# Editing a minibinder against the HicA toxin

The target is HicA, the toxin of a bacterial toxin-antitoxin system.

Target sequence: MSARKHRHTLETIFAHPVSTNLDWKAVEHLVEYLGFEIEITKNNHAKIKAEDGSEVVVILPHHGSAIQSKDEVMKLRHFLEAQGIAPDSFEK

Starting binder sequence: MSEMERKIREAADRIIRMYSDPRKRRLVRELAEEFIEENRKVKLPLRIFVRILEKMAEKAIAALQ

Predicted complex (target, then binder):
Amino acid sequence: MSARKHRHTLETIFAHPVSTNLDWKAVEHLVEYLGFEIEITKNNHAKIKAEDGSEVVVILPHHGSAIQSKDEVMKLRHFLEAQGIAPDSFEK
Amino acid sequence: MSEMERKIREAADRIIRMYSDPRKRRLVRELAEEFIEENRKVKLPLRIFVRILEKMAEKAIAALQ
Repeated sequence: MSARKHRHTLETIFAHPVSTNLDWKAVEHLVEYLGFEIEITKNNHAKIKAEDGSEVVVILPHHGSAIQSKDEVMKLRHFLEAQGIAPDSFEK
Repeated sequence: MSEMERKIREAADRIIRMYSDPRKRRLVRELAEEFIEENRKVKLPLRIFVRILEKMAEKAIAALQ
């Protein structure tokens, strides 16, 4: 069940062209599953941190649940790529 | 058994040995076996699998308290 959701979320993050409709709740569930730490700051930024000290800060939407910025989606994509994670990590 | 599965089992054994309480050891072992079965076709780096197991074990042990 959750593998399909995670793959879909990864497909959206890695979509070509870059998605402007990435559901943050789905991203949050994915990164928590993968064992990353999440801290939401008072400026509504999500700091996502890997055990190896790598981190990324994603600016969260003020309205709605979707990340609509191509720049923020690309930041997340680069972080996941650096961690060895891709859409084919989960079966269809 | 795949090479990755074997490595995940070895990591699970190391995590289990962190606990002296037989109930905690049994719980972590059961979680690890379930995790491996449910994720046989998942393709992640070993250290990510290990981190997931560590967090699952910590959460399950905390629930016993």

All structures and binding effects described here are predicted by computation, and none has been measured in a laboratory.

## Phe35Thr

Phe35Thr, in the binder's second helix, probably impairs binding relative to the starting design, our initial baseline. Phenylalanine only grazes target Tyr33, and the smaller threonine has no lasting contact with the target. Tyr33 also trades its hydrogen bond with binder Asn39 for one with binder Glu38, which suggests that even a marginal contact can influence its neighbors. Phe35 stays.

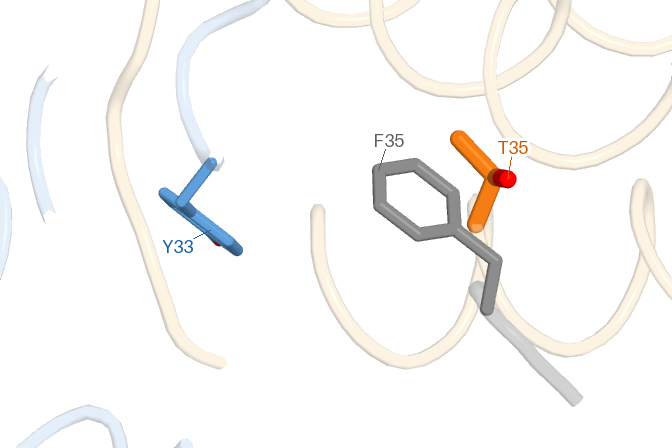
Phe35Thr beside target Tyr33, with the old side chain in gray, the new one in orange and target residues in blue. Each close-up shows one of several predicted models, with close polar atoms joined by dashes; only those that persist from model to model count as bonds in the text.

## Ile52Ser

The Ile52Ser mutant, edited in the third helix, is predicted to outperform the baseline in binding. Isoleucine rests against target Tyr33 and Leu34, whereas serine forms a hydrogen bond with the backbone of Tyr33. Binder Arg47 also gains a hydrogen bond to the backbone of target Gln83. Even hydrophobic residues have polar backbone atoms, and a small hydroxyl-bearing side chain plausibly suits those exposed here. Ser52 joins the baseline.

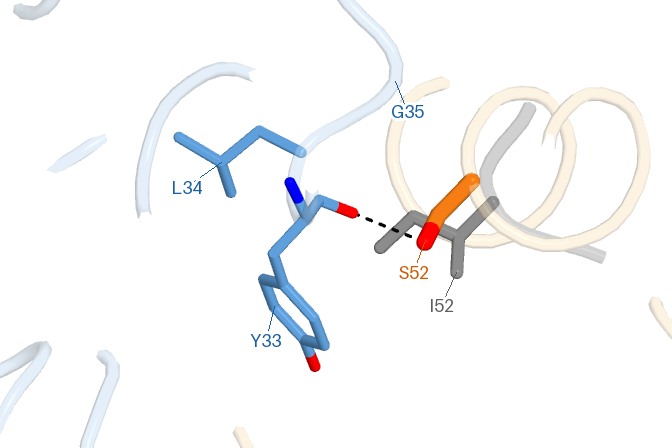
Ile52Ser with target Tyr33, Leu34 and Gly35.

## Leu44Asp

The predicted effect of Leu44Asp on binding, judged against the baseline, is a large reduction. Leu44 lies in the loop between the binder's second and third helices, where it nestles against target Leu34 and Ser89. The mutant cannot be placed reliably on the target, so its contacts are unknown. A likely cause is the cost of putting a charged, water-loving group where a hydrophobic one was sheltered. Leu44 stays.

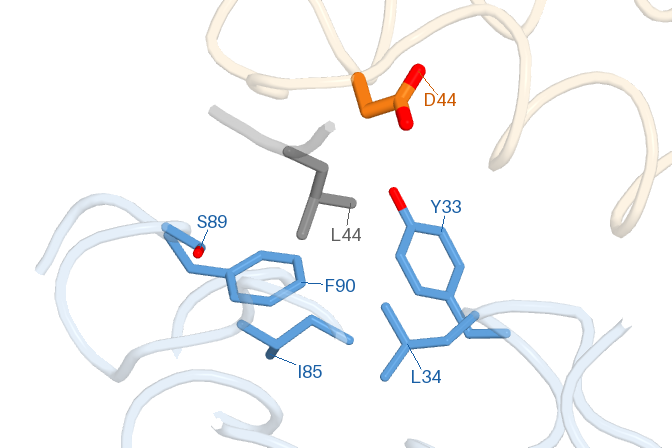
Leu44Asp laid onto the earlier design's pose, with target Tyr33, Leu34, Ile85, Ser89 and Phe90.

## Lys55Asn

Lys55Asn, in the third helix, probably impairs binding severely. Lysine lies along target Gly35 and Glu37 and forms a salt bridge with the latter. The shorter, neutral asparagine instead makes a hydrogen bond to the backbone of target Glu32. That bond appears to be poor compensation for the lost charge pairing and packing, and the baseline keeps Lys55.

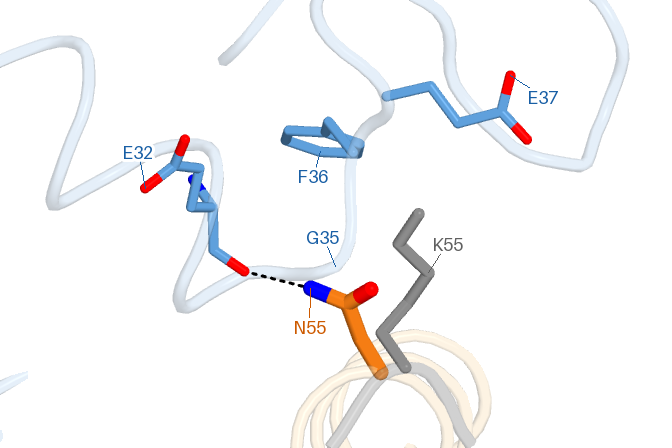
Lys55Asn with target Glu32, Gly35, Phe36 and Glu37.

## Asn39Leu

The Asn39Leu mutant's predicted binding falls far below the baseline's. From the second helix, Asn39 makes a hydrogen bond to target Tyr33. Leucine is similar in size, but its side chain cannot form that bond, and no dependable model of the complex emerges. The polar amide may therefore matter more than the space it fills. The edit is dropped.

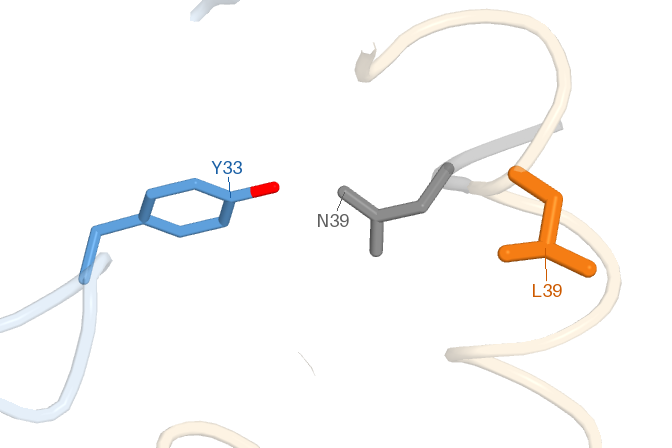
Asn39Leu superimposed on the earlier design's pose, beside target Tyr33.

## Asn39Tyr

Judged against the baseline, the computed effect of Asn39Tyr is a large loss of binding. Tyrosine can form hydrogen bonds, yet here it finds no stable partner on the target to replace asparagine's bond to Tyr33. A hydrogen bond from the backbone of binder Lys43 to target Ser89 also disappears. Together, the two replacements suggest that this position needs a polar group at the proper reach. Asn39 stays.

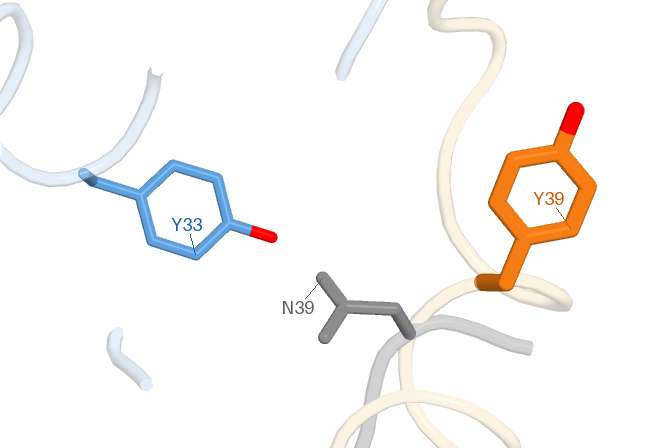
Asn39Tyr beside target Tyr33.

## Lys43Glu

The loop edit Lys43Glu probably weakens binding. Both residues use their backbone to form the same hydrogen bonds with target Ser89, so the contacts do not explain the result. One possibility is that reversing the charge brings repulsion from nearby target Asp88, since charges interact without touching. Lys43 is retained.

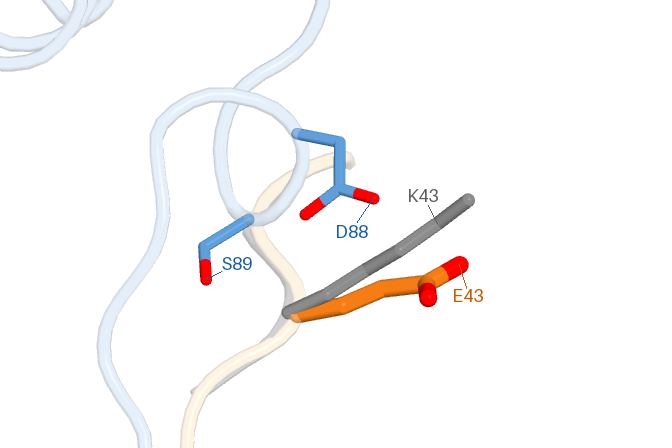
Lys43Glu with target Asp88 and Ser89.

## Val42Ser

In modelled binding, the Val42Ser mutant outperforms the baseline. Valine in this loop position sits against target Phe90, while serine only brushes target Ser89 and Phe90. The gains appear elsewhere: binder Leu44 now reaches Phe90, and binder Met56 meets target Tyr33. Removing valine's branched side chain may let the loop settle differently, so an edit is best judged across the whole interface. Ser42 is carried forward alongside Ser52.

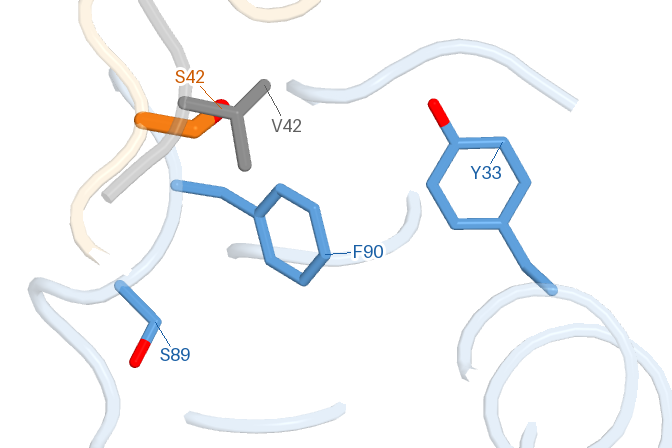
Val42Ser with target Tyr33, Ser89 and Phe90.

## Phe49Tyr

The expected effect of Phe49Tyr on binding is an improvement over the baseline. The edit adds a hydroxyl to a ring in the third helix, and neither residue keeps any sustained contact with the target. Meanwhile, binder Phe35 replaces binder Met56 against target Tyr33. The benefit is presumably indirect, perhaps through a shift in how the binder's helices sit together. The baseline now carries Ser42, Tyr49 and Ser52.

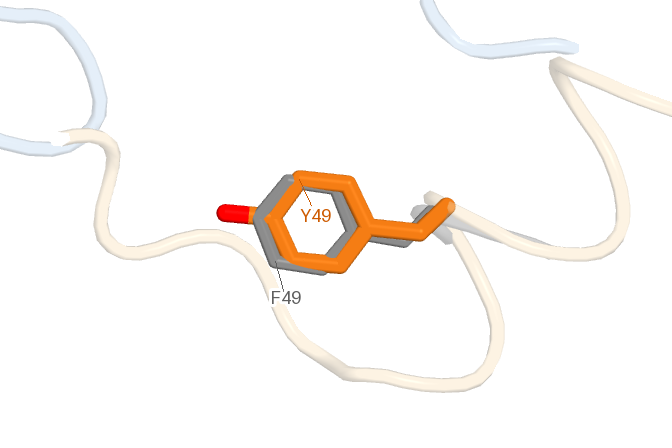
Phe49Tyr, with no target residue close enough to be drawn.

## Ser52Arg

Ser52Arg probably impairs binding greatly. In the current baseline, Ser52 bonds to the backbone of target Tyr33 and touches target Leu34. Arginine preserves both interactions, adding packing and a further hydrogen bond with Tyr33. However, binder Phe35, Glu38 and Asn39 all lose their hold on that tyrosine. The long side chain seems to win its own contacts by displacing those of the second helix. Ser52 stays.

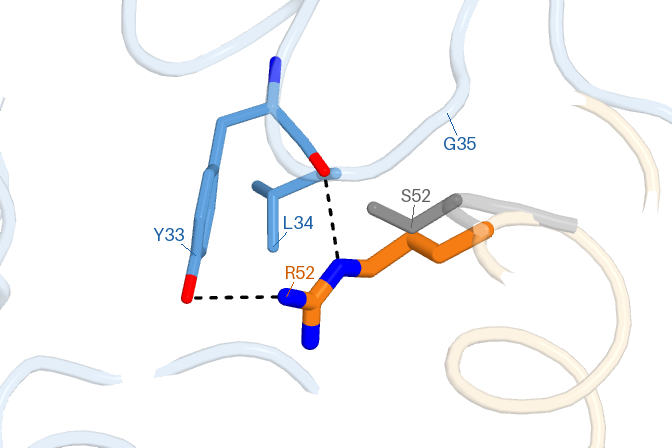
Ser52Arg with target Tyr33, Leu34 and Gly35.

## Ser52Thr

The Ser52Thr mutant's computed binding underperforms the baseline by a wide margin. Threonine keeps a hydroxyl and forms hydrogen bonds with the backbone of target Tyr33, Leu34 and Gly35. Yet serine's packing against Leu34 is gone, and binder Leu44 parts from target Ser89. The extra methyl group may force a less favorable fit despite the added hydrogen bonds. The baseline is unchanged.

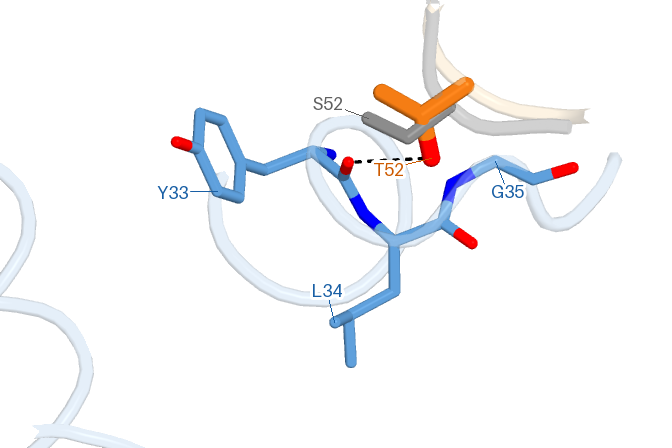
Ser52Thr with target Tyr33, Leu34 and Gly35.

## Ser52Ile

The predicted effect of Ser52Ile, which restores the starting residue, is a reduction in binding. Isoleucine again leans on target Tyr33 and Leu34, without serine's hydrogen bond. Binder Arg51 gains a bond to the backbone of target Gly35, but binder Phe35, Glu38 and Asn39 lose their contacts with Tyr33. The reversal indicates that serine's advantage persists after the edits at positions 42 and 49, and Ser52 is kept.

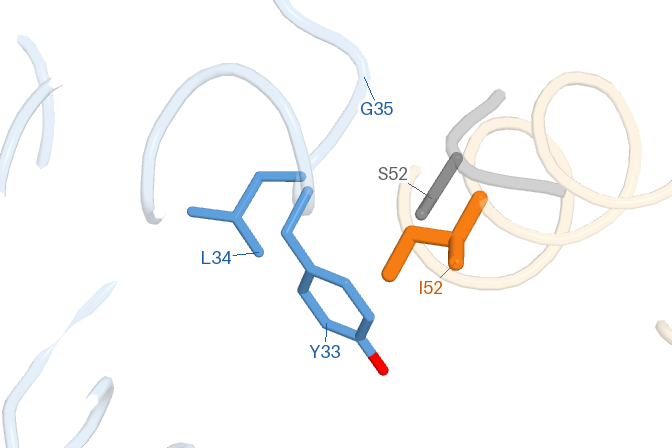
Ser52Ile with target Tyr33, Leu34 and Gly35.

## Ser52Tyr

Ser52Tyr probably weakens binding sharply. Tyrosine has a hydroxyl, as serine does, but carries it at the far end of a rigid ring. The mutant yields no trustworthy bound arrangement, so any explanation is an inference: the ring may be too bulky for the spot where serine meets target Leu34 and the backbone of Tyr33. The edit is set aside.

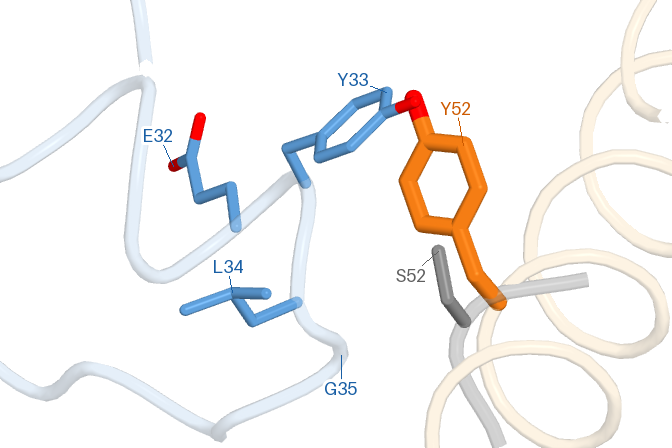
Ser52Tyr laid onto the earlier design's pose, with target Glu32, Tyr33, Leu34 and Gly35.

## Ser52Phe

The Ser52Phe mutant is predicted to bind far less well than the baseline. Phenylalanine brings a large ring with no hydroxyl to bond to the backbone of target Tyr33, and the binder's placement is again uncertain. Every alternative tried here is larger than serine and fares worse, which points to limited room. Size cannot be the whole story, though, because isoleucine costs less than the smaller threonine. Ser52 remains.

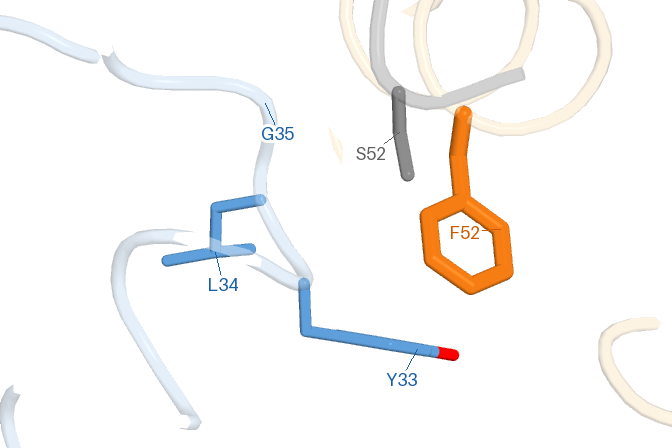
Ser52Phe superimposed on the earlier design's pose, with target Tyr33, Leu34 and Gly35.

## Arg51Trp

The modelled effect of Arg51Trp on binding, judged against the baseline, is about neutral. From the third helix, arginine covers target Gly35 and forms a salt bridge with target Glu37. Tryptophan gives these up and lies against target Phe36, Ala50, Glu51 and Asp52. Its broad ring appears to recover roughly what the lost interactions supplied. With no clear gain, Arg51 stays.

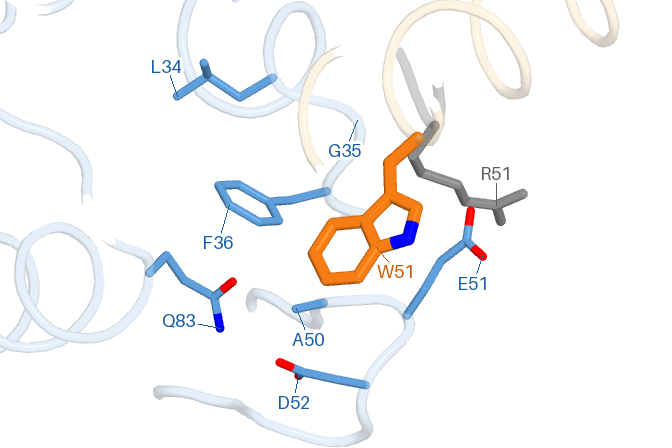
Arg51Trp with target Leu34, Gly35, Phe36, Ala50, Glu51, Asp52 and Gln83.

## Lys41Arg

Lys41Arg probably makes little difference to binding. Both side chains are long and positively charged, and both extend from the loop to rest against target Glu91. Arginine's broader charged tip finds no new partner, which is consistent with the similar outcome. The baseline keeps Lys41.

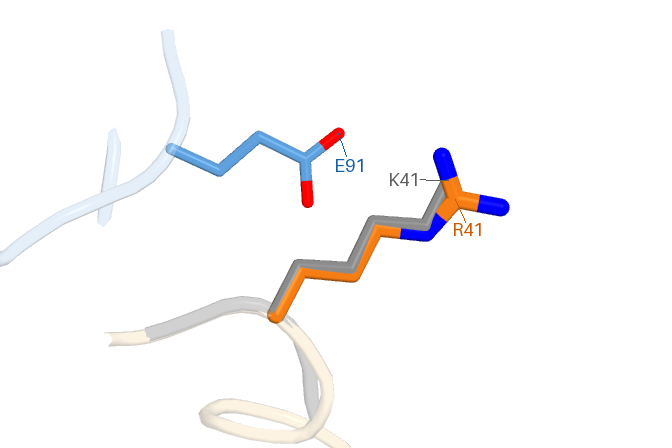
Lys41Arg beside target Glu91.

## Ser42Asn

The Ser42Asn mutant's predicted binding roughly parallels the baseline's. Where serine only skims target Ser89 and Phe90, asparagine sits against Phe90 and forms a hydrogen bond with the backbone of target Glu91. Elsewhere, binder Ser52 loses its packing against target Leu34, so the gains and the loss may cancel. Ser42 stays.

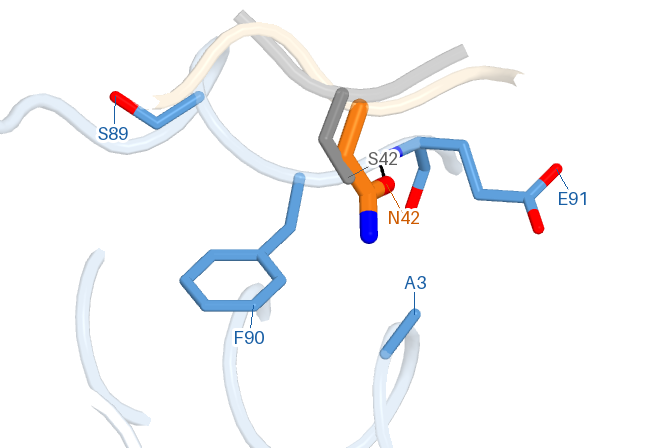
Ser42Asn with target Ala3, Ser89, Phe90 and Glu91.

## Glu38Val

The computed effect of Glu38Val, in the second helix, is a reduction in binding relative to the baseline. Glutamate forms a hydrogen bond with target Tyr33, which the short, nonpolar valine hardly reaches. Packing is also lost between binder Leu44 and target Ser89, and between binder Ser52 and target Leu34. The hydrogen bond may thus help seat the wider interface. Glu38 is retained.

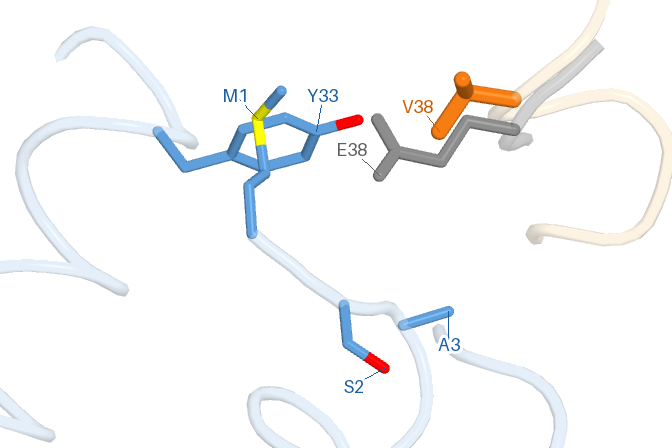
Glu38Val with target Met1, Ser2, Ala3 and Tyr33.

## Val42Ser, Phe49Tyr and Ile52Ser together

The best design overall carries Val42Ser, Phe49Tyr and Ile52Ser. It is predicted to bind far better than the starting design, and its interface is modelled with confidence.

Final binder sequence: MSEMERKIREAADRIIRMYSDPRKRRLVRELAEEFIEENRKSKLPLRIYVRSLEKMAEKAIAALQ

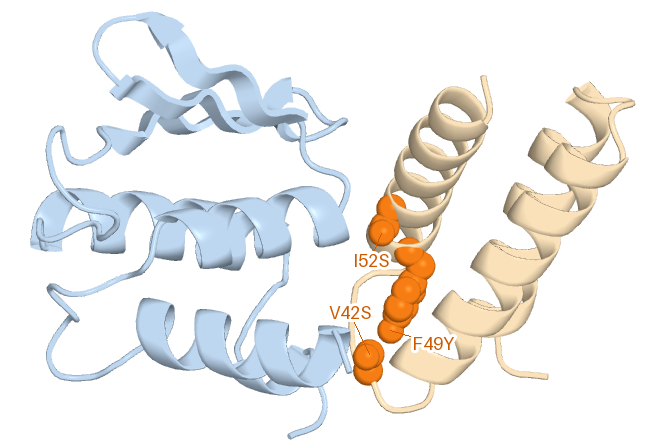
The whole final complex, with the target in pale blue, the binder in pale orange and the side chains that differ from the start as orange spheres.

## What HicA wants from a binder

The predictions favor a binder that surrounds target Tyr33 without crowding it. On the second helix, that means an aromatic ring at position 35 and hydrogen-bonding side chains at 38 and 39, as Phe35, Glu38 and Asn39 provide. On the third helix, a small serine at 52 reaches the Tyr33 backbone, and tyrosine is preferred to phenylalanine at 49, apparently for indirect reasons.

In the loop, the models favor hydrophobic Leu44 against target Leu34, Ser89 and Phe90, next to a small polar residue, serine or asparagine, at 42. Lys43 pairs its backbone with that of target Ser89, and either lysine or arginine serves at 41. Facing target Glu37, a long, positive side chain is favored at binder position 55, while 51 can exchange its salt bridge for aromatic packing. Binder Pro45, Arg47 and Ile48 also contribute contacts, but their preferences are untested.

The changes to avoid, according to these predictions, are larger side chains at binder position 52, negative charge at 43 or 44, leucine or tyrosine at 39, and shorter, uncharged replacements for Phe35, Glu38 or Lys55. New contacts at an edited position should always be weighed against those lost elsewhere.